# An antibody Fv against an archaeal ACT domain

Target, an ACT domain-containing protein from Nitrososphaerota: MSRRRLLVRLSNSYEAVLKLLLFAKQGRISLRELHLKSDDDEISAEMVVEAPPEKVDWFVKKASGSPIVIECRSLE

Starting antibody Fv: VH: QVQLQQSGAELVKPGASVKISCKASGYTFTSYLMNWVKQRPGKGLEWIGQIRTRDGITNYNGKFKGKATLTADKSSSTAYMQFSSLTSEDSAVYFCARTREGGTEGMDYWGQGTTLTVSS VL: DIQMTQTTSSLSASLGDRVSISCRASQDILGFLNWYQQKPDGTVKLLIHYASTLQSGVPSRFSGSGFGTDYSLTITNLEQEDIATYFCQQYLNNPYTFGAGTKLEIK

Here is the predicted structure of the unmutated complex.
Amino acid sequence: MSRRRLLVRLSNSYEAVLKLLLFAKQGRISLRELHLKSDDDEISAEMVVEAPPEKVDWFVKKASGSPIVIECRSLE
Amino acid sequence: QVQLQQSGAELVKPGASVKISCKASGYTFTSYLMNWVKQRPGKGLEWIGQIRTRDGITNYNGKFKGKATLTADKSSSTAYMQFSSLTSEDSAVYFCARTREGGTEGMDYWGQGTTLTVSS
Amino acid sequence: DIQMTQTTSSLSASLGDRVSISCRASQDILGFLNWYQQKPDGTVKLLIHYASTLQSGVPSRFSGSGFGTDYSLTITNLEQEDIATYFCQQYLNNPYTFGAGTKLEIK
């Protein structure tokens, strides 16, 4: 189990947020915090997640390969 | 005006390889993913995969993984799909189609299609 | 894999008619569904994204509805240019799968 803080830049749409949460559910990621901000053309999501490191890595890879995700990276 | 110009029809023998091109113009190539779709005559459509043109990240339909290889050349604004070990089941029309990065995930513009015929 | 079923393979209608084309998913796809039009010359166009949102430049006589497993595309006031095959596509999960298509003919 590791606690990770992730920054995700998304399309400015409800569909993008829904799909992000779906990816977390599919990866069985425990979502501790989710902070969303909308800045004109994008939604910025700051996530605090808790899961085994390999599941978090899977989630980051899954999100990064999706058209609705502009960027997904670990902050710490 | 947006254009996706695909390479011409291919007639090949079983076991050969082929590389189909999709040249983009009229938009910023690196702002879009390029999808590839298979259509056999009188059949439905099958999504083969997509490539994010700005960094080359690919996402394949597992059915086509190992069969199809997607690449993109930013300098020529051209996406490529290479097939290997062709069989008669690969005879189809193949489309390239773009999806805006950070957009709606729809394939909002399609190439004209490339007919591939695999016969002995 | 998520299967998309369009039970009607072809449909015949008159100019000015209203038609609906059905699409069913084998599991809940949460509205992650697109509709495409393929003209007889092979050209393909995106009509509807996310079940009900009209793509820019598409006439308002096209509309989409549904959520969960059952979706439909409705075309009102049919015109000659609407002769085409219509495909639904789910994009919830890889592989992004299509229905078999519904061919619309004008009688």

The site combined a helical face (E15, L18, K19, L22, F23, Q26), the loop residue S11, and the stretch from S64 to I70. The light chain faced the helix, while the heavy chain covered S11 and the region around P67.

All structures and outcomes here were computed, and none was measured. Binder residues are marked heavy or light and numbered sequentially along each chain; unmarked residues belong to the target. Each trial was compared with the reference, the best design up to that point.

## The heavy-chain loops and light CDR3

Trial 1 made heavy E105M, replacing a glutamate that formed a salt bridge with K19 and lay against P67 and I68. The variant was predicted to lose affinity. It could not be placed reliably on the target, plausibly because methionine offers no charge to pair with the lysine.

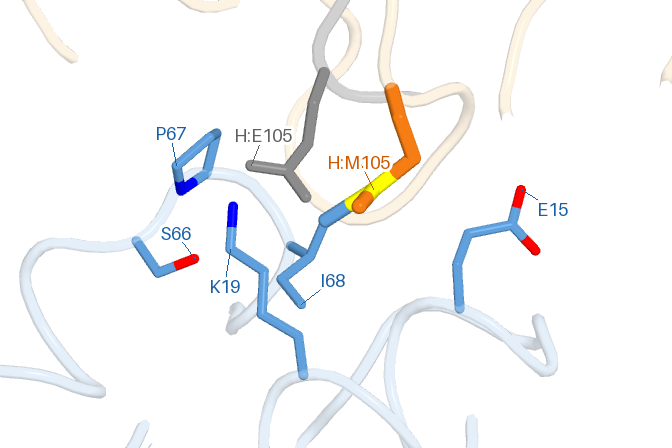
Heavy E105M near K19, P67 and I68, with the old side chain gray, the new one orange and target residues blue. The close-ups each come from a single predicted structure, whose polar contacts are dashed; the description keeps to bonds found in a majority of the models.

Trial 2, heavy R54Y, removed an arginine that hydrogen-bonded to the I70 backbone. The substitution impaired predicted binding and left the binding mode uncertain. Tyrosine probably could not reproduce the reach and geometry of arginine's hydrogen bond.

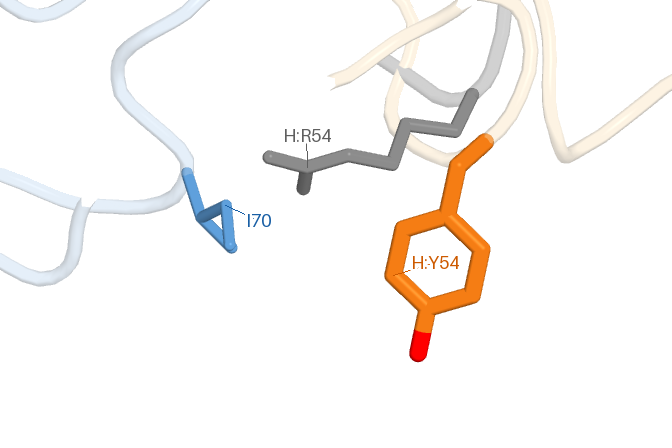
Heavy R54Y beside I70.

Trial 3 combined heavy T99V + heavy G102I + light Y50L. The threonine had rested on P67, the glycine had made backbone hydrogen bonds to S11 and P67, and the tyrosine had covered E15. Predicted engagement was impaired, and no dependable complex emerged. A branched residue may have strained the loop at the glycine position, but no single substitution could be blamed.

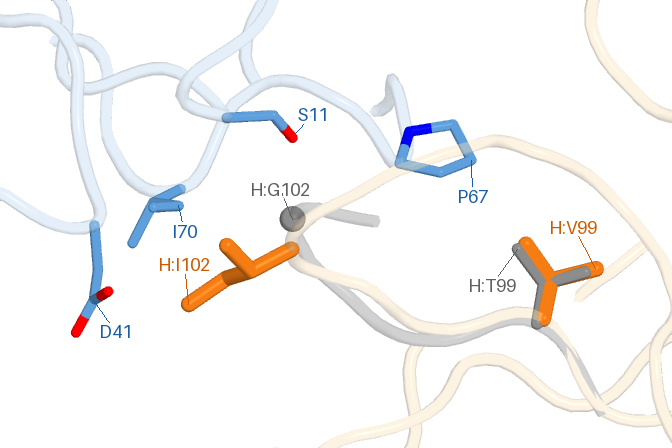
Heavy G102I and T99V, overlaid on the reference pose, with S11, P67 and I70.

Trial 4 made heavy R54F + light L92W + light N93V, at residues that had contacted the I70 backbone, L22 and Q26, respectively. The modelled binder was neither tighter nor looser, so the reference stayed. The pose shifted: light W92 spread across K19, L22 and F23, light V93 met K62, and heavy F54 only grazed D41. Heavy L33 and T99 left P67, and heavy R52 traded its S64 hydrogen bond for packing against I70. Gains and losses apparently cancelled.

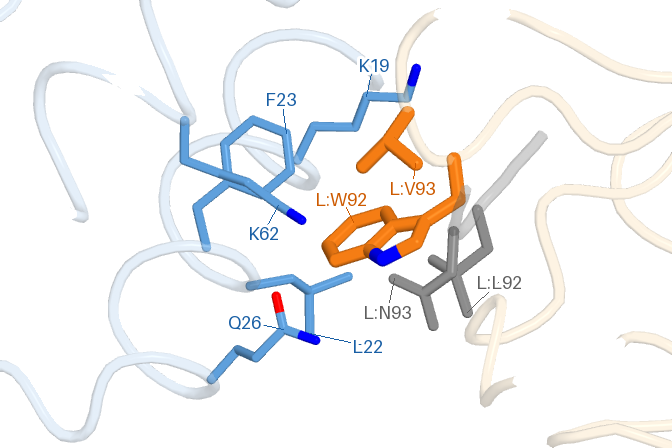
Light L92W and N93V among K19, L22, F23, Q26 and K62.

Trial 5, heavy R54K + G102T + E105D, altered the residues bonded to I70, to S11 and P67, and to K19. Predicted affinity fell, and the model found no convincing placement. The charges were conserved, so side-chain reach or loop shape may have mattered, though the effects could not be separated.

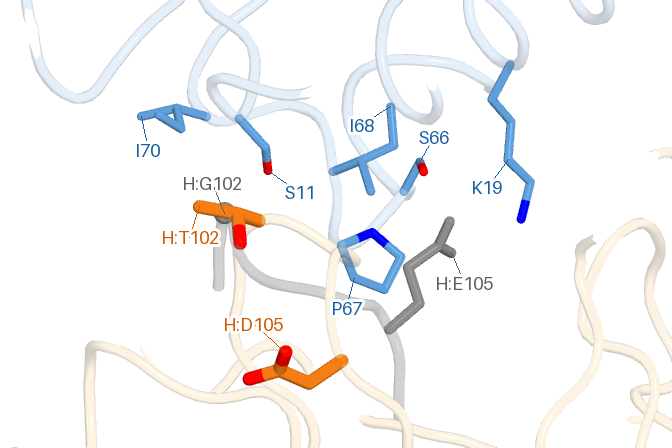
Heavy E105D and G102T, overlaid on the reference pose, with S11, K19, P67 and I68.

## Light CDR1 and the helical face

Trial 6, light L30F, changed a leucine that had no consistent contact with the target. Predicted affinity increased greatly, and the variant became the reference. The phenylalanine settled against L22, and light N93 gained a hydrogen bond to K62. The larger ring probably buried hydrophobic helix surface that leucine had not reliably covered.

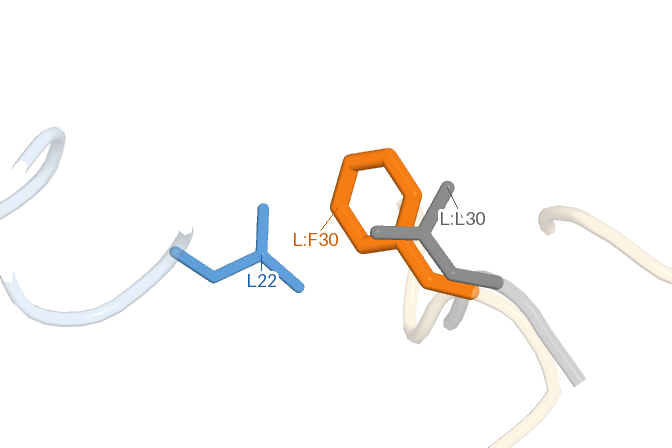
Light L30F beside L22.

Trial 7, light F32S, removed a ring lying across E15, L18 and K19. This variant lost much of its predicted affinity and had no well-defined pose. Serine was presumably too small and polar to cover the leucine and the aliphatic stems of its charged neighbours.

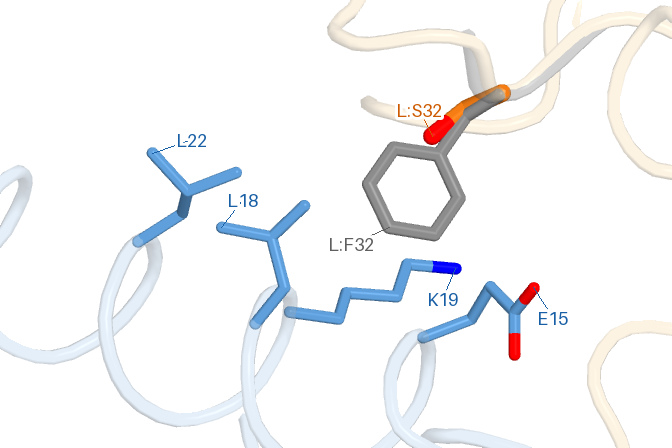
Light F32S, overlaid on the reference pose, with E15, L18, K19 and L22.

Trial 8 combined heavy R54S + heavy G103R + light F30G, at residues that had contacted I70, S11 and L22, respectively. Together they weakened modelled binding. Neither new heavy residue held the target, and light G30 only brushed L22. Light D28 gained a salt bridge with K25 and light F32 reached L22, but heavy L33 and T99 lost P67 and heavy G102 lost S11. The loosened heavy-chain grip and missing ring likely outweighed the gains.

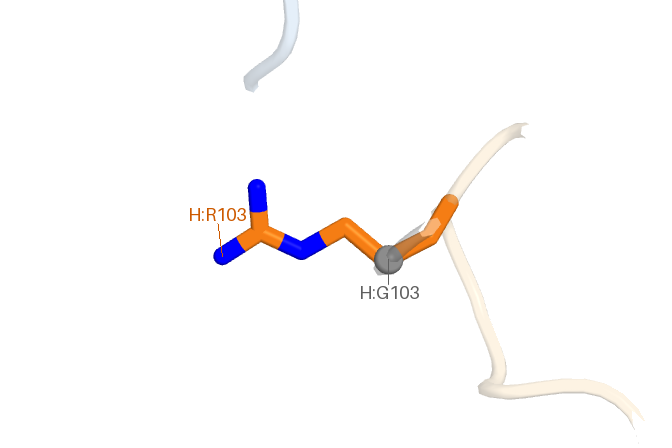
Heavy G103R, with the reference laid onto the new pose and no target residue close enough to draw.

## Around P67

Trial 9 made heavy T99I, at the threonine resting on P67. Predicted engagement was enhanced, and the substitution was carried forward. Isoleucine touched the same proline, probably giving its nonpolar ring a better-matched partner. The valine in trial 3 had come with other substitutions, so it did not contradict this reading.

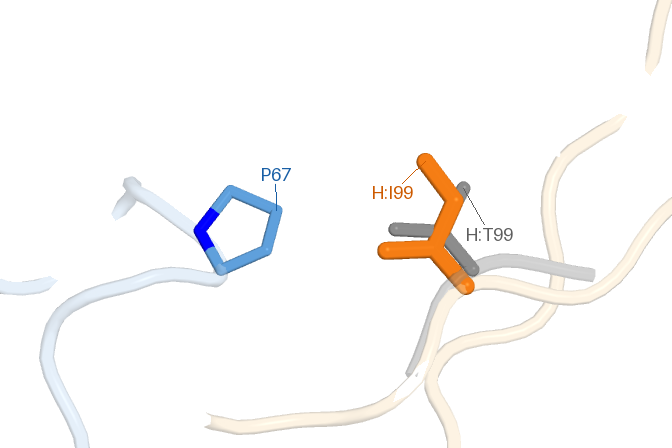
Heavy T99I against P67.

Trial 10 made heavy L33W + T53I + E101I. The leucine had touched P67, the threonine had no regular target contact, and the glutamate had skimmed P67, V69 and I70. The set gave a tighter binder in the model and became the reference. Heavy W33 covered G65 as well as P67, while the isoleucines added no contacts. Heavy R52 regained its hydrogen bond to the S64 backbone, and light N93 lost K62. Broader packing or removal of a charge near hydrophobic residues could have helped, but neither was isolated.

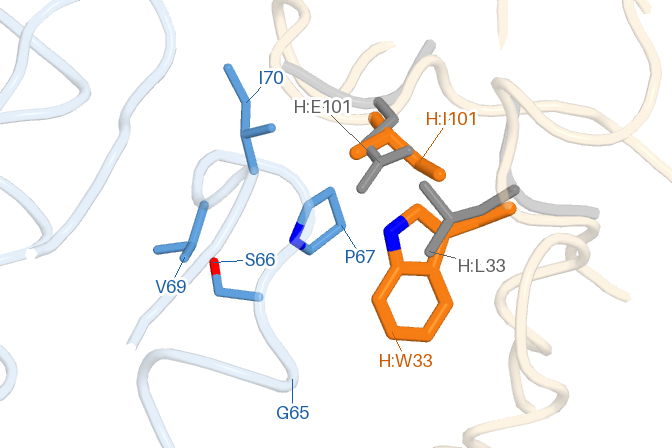
Heavy L33W and E101I near G65, P67, V69 and I70.

## K19 and the tip of heavy CDR3

Trial 11, light F32H, returned to the ring spanning E15, L18 and K19. Predicted affinity fell sharply. Histidine touched only K19, and heavy G103 lost its hydrogen bond to S11. A smaller, more polar ring seemed unable to cover the patch.

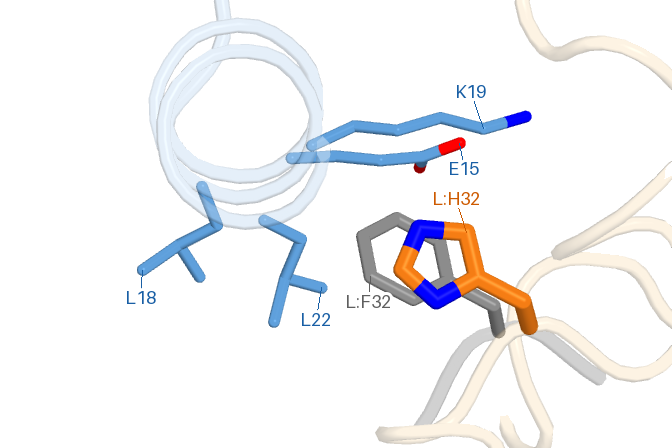
Light F32H facing E15, L18 and K19.

Trial 12, heavy G102S + G103S + E105S, replaced the glycines bonded to S11 and the glutamate paired with K19. Computed affinity decreased steeply. Heavy S102 kept its backbone bonds and added packing against S11 and I70, heavy S103 switched to the P67 backbone, and heavy T104 met I68, but heavy S105 made no lasting contact. The missing salt bridge was a likely cause, consistent with trial 1, although the glycine substitutions may have contributed.

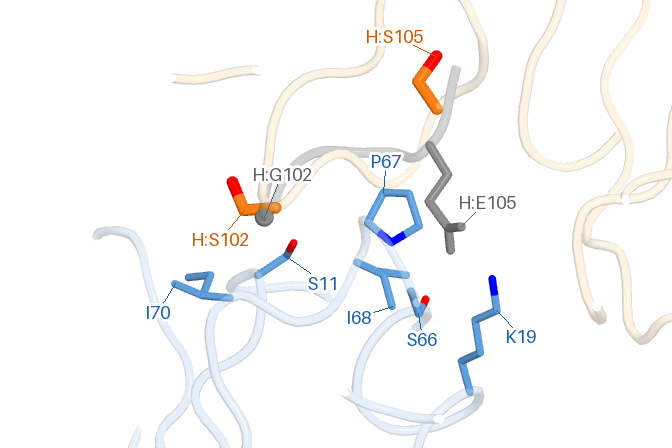
Heavy G102S and E105S with S11, K19, P67, I68 and I70.

## From the rim to the helix

Trial 13, light N93D, changed an asparagine that by then only brushed Q26. The variant kept about the same predicted affinity and was not adopted. Aspartate formed a salt bridge with K62, but pairing at the rim may only have repaid the cost of displacing water from the charges.

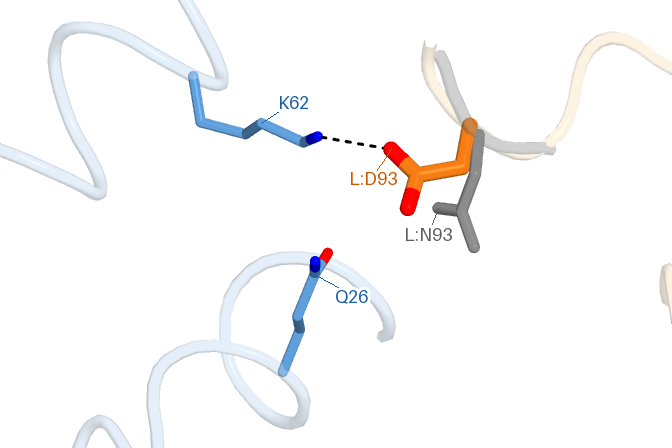
Light N93D near Q26 and K62.

Trial 14, heavy S31G, altered a serine that had no persistent contact with the target. It did not appreciably move predicted binding, and the reference stayed. Glycine also remained out of contact, suggesting that this position contributed little.

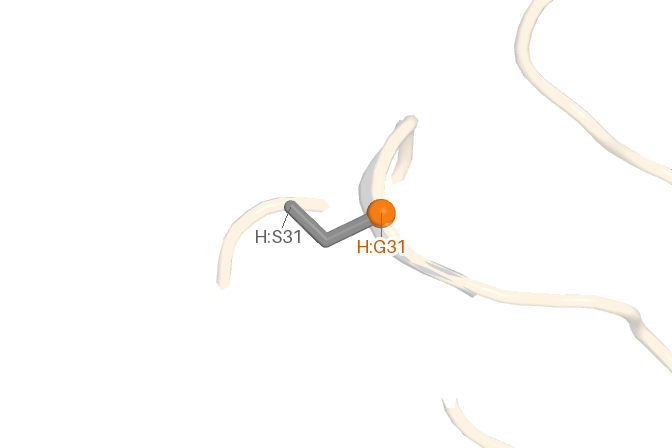
Heavy S31G, with no target residue close enough to draw.

Trial 15 made light Y96W, at a tyrosine just within reach of P67. Modelled engagement was preserved, leaving the reference unchanged. Tryptophan sat more fully against the proline, and the contacts did not explain why this brought no benefit.

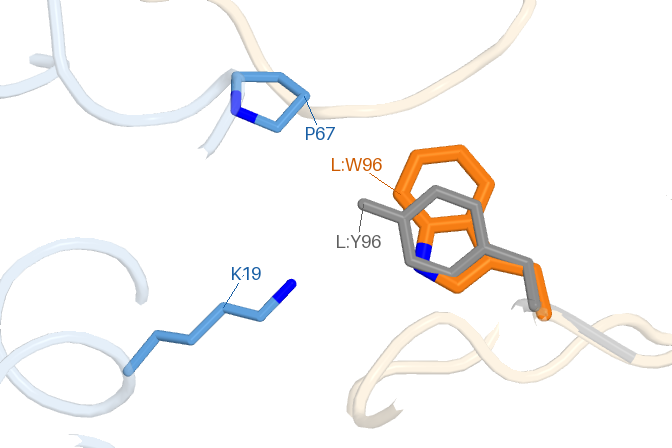
Light Y96W near K19 and P67.

Trial 16, heavy R100K, replaced an arginine that grazed P67. The binder was predicted to be neither tighter nor looser, so arginine stayed. Lysine kept the charge and the marginal contact, which probably left little to change.

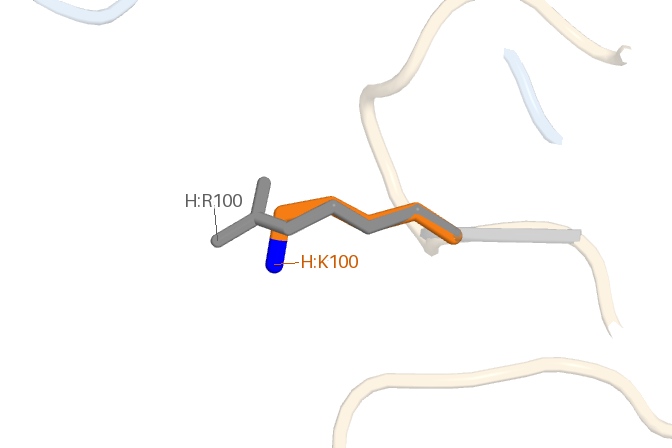
Heavy R100K, with no target residue close enough to draw.

Trial 17, heavy W33F, shrank the ring covering G65 and P67. Predicted affinity held, and tryptophan was retained. Phenylalanine lay against S66 and P67, suggesting that either aromatic could cover this loop.

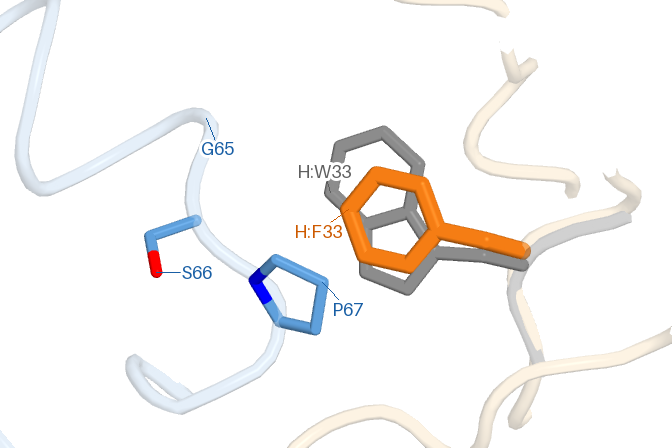
Heavy W33F beside G65, S66 and P67.

Trial 18, light F32Q, put an amide in place of the ring on E15, L18 and K19. Predicted affinity decreased greatly. Glutamine leaned on K19 and hydrogen-bonded to it, but lost E15 and L18, while heavy G103 again released S11. The new polar bond apparently could not replace broad nonpolar packing.

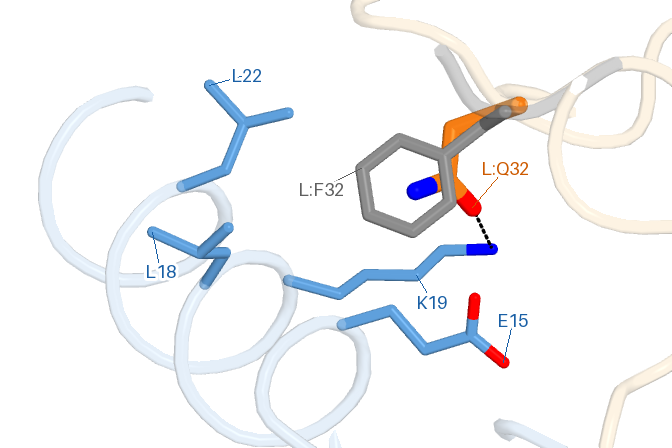
Light F32Q facing E15, L18 and K19.

## The whole interface

The best design came from trial 10 and carried light L30F together with heavy L33W + T53I + T99I + E101I. It was predicted to bind far better than the start, with a confidently modelled interface.

Final design: VH: QVQLQQSGAELVKPGASVKISCKASGYTFTSYWMNWVKQRPGKGLEWIGQIRIRDGITNYNGKFKGKATLTADKSSSTAYMQFSSLTSEDSAVYFCARIRIGGTEGMDYWGQGTTLTVSS VL: DIQMTQTTSSLSASLGDRVSISCRASQDIFGFLNWYQQKPDGTVKLLIHYASTLQSGVPSRFSGSGFGTDYSLTITNLEQEDIATYFCQQYLNNPYTFGAGTKLEIK

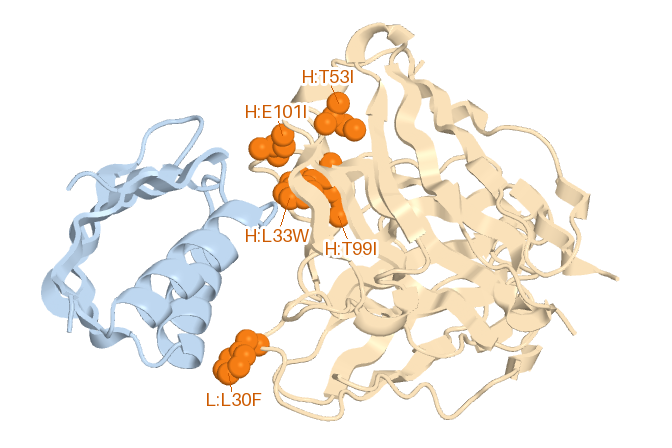
The final complex, with the target pale blue, the binder pale orange and side chains that differ from the start as orange spheres.

On the helix, the predictions favored phenylalanine at light 30, against L22, and at light 32, across E15, L18 and K19. Light Y50 and Y91 completed that face. Around P67, they favored isoleucine at heavy 99 and accepted either tryptophan or phenylalanine at heavy 33.

The favored polar contacts were the salt bridge from heavy E105 to K19 and the hydrogen bonds from heavy R52, R54 and N59 to the backbones of S64, I70 and G65. Heavy G102 and G103 held S11 through their backbones and seemed best left as glycines, though neither was tested alone.

The predictions argued most strongly against small or polar residues at light 32. They also disfavored replacing heavy E105, or exchanging heavy R54 without compensation elsewhere. Extra contacts from light 93 or 96 brought no predicted gain, whereas covering L22 and P67 with well-fitted nonpolar side chains at light 30 and heavy 99 did.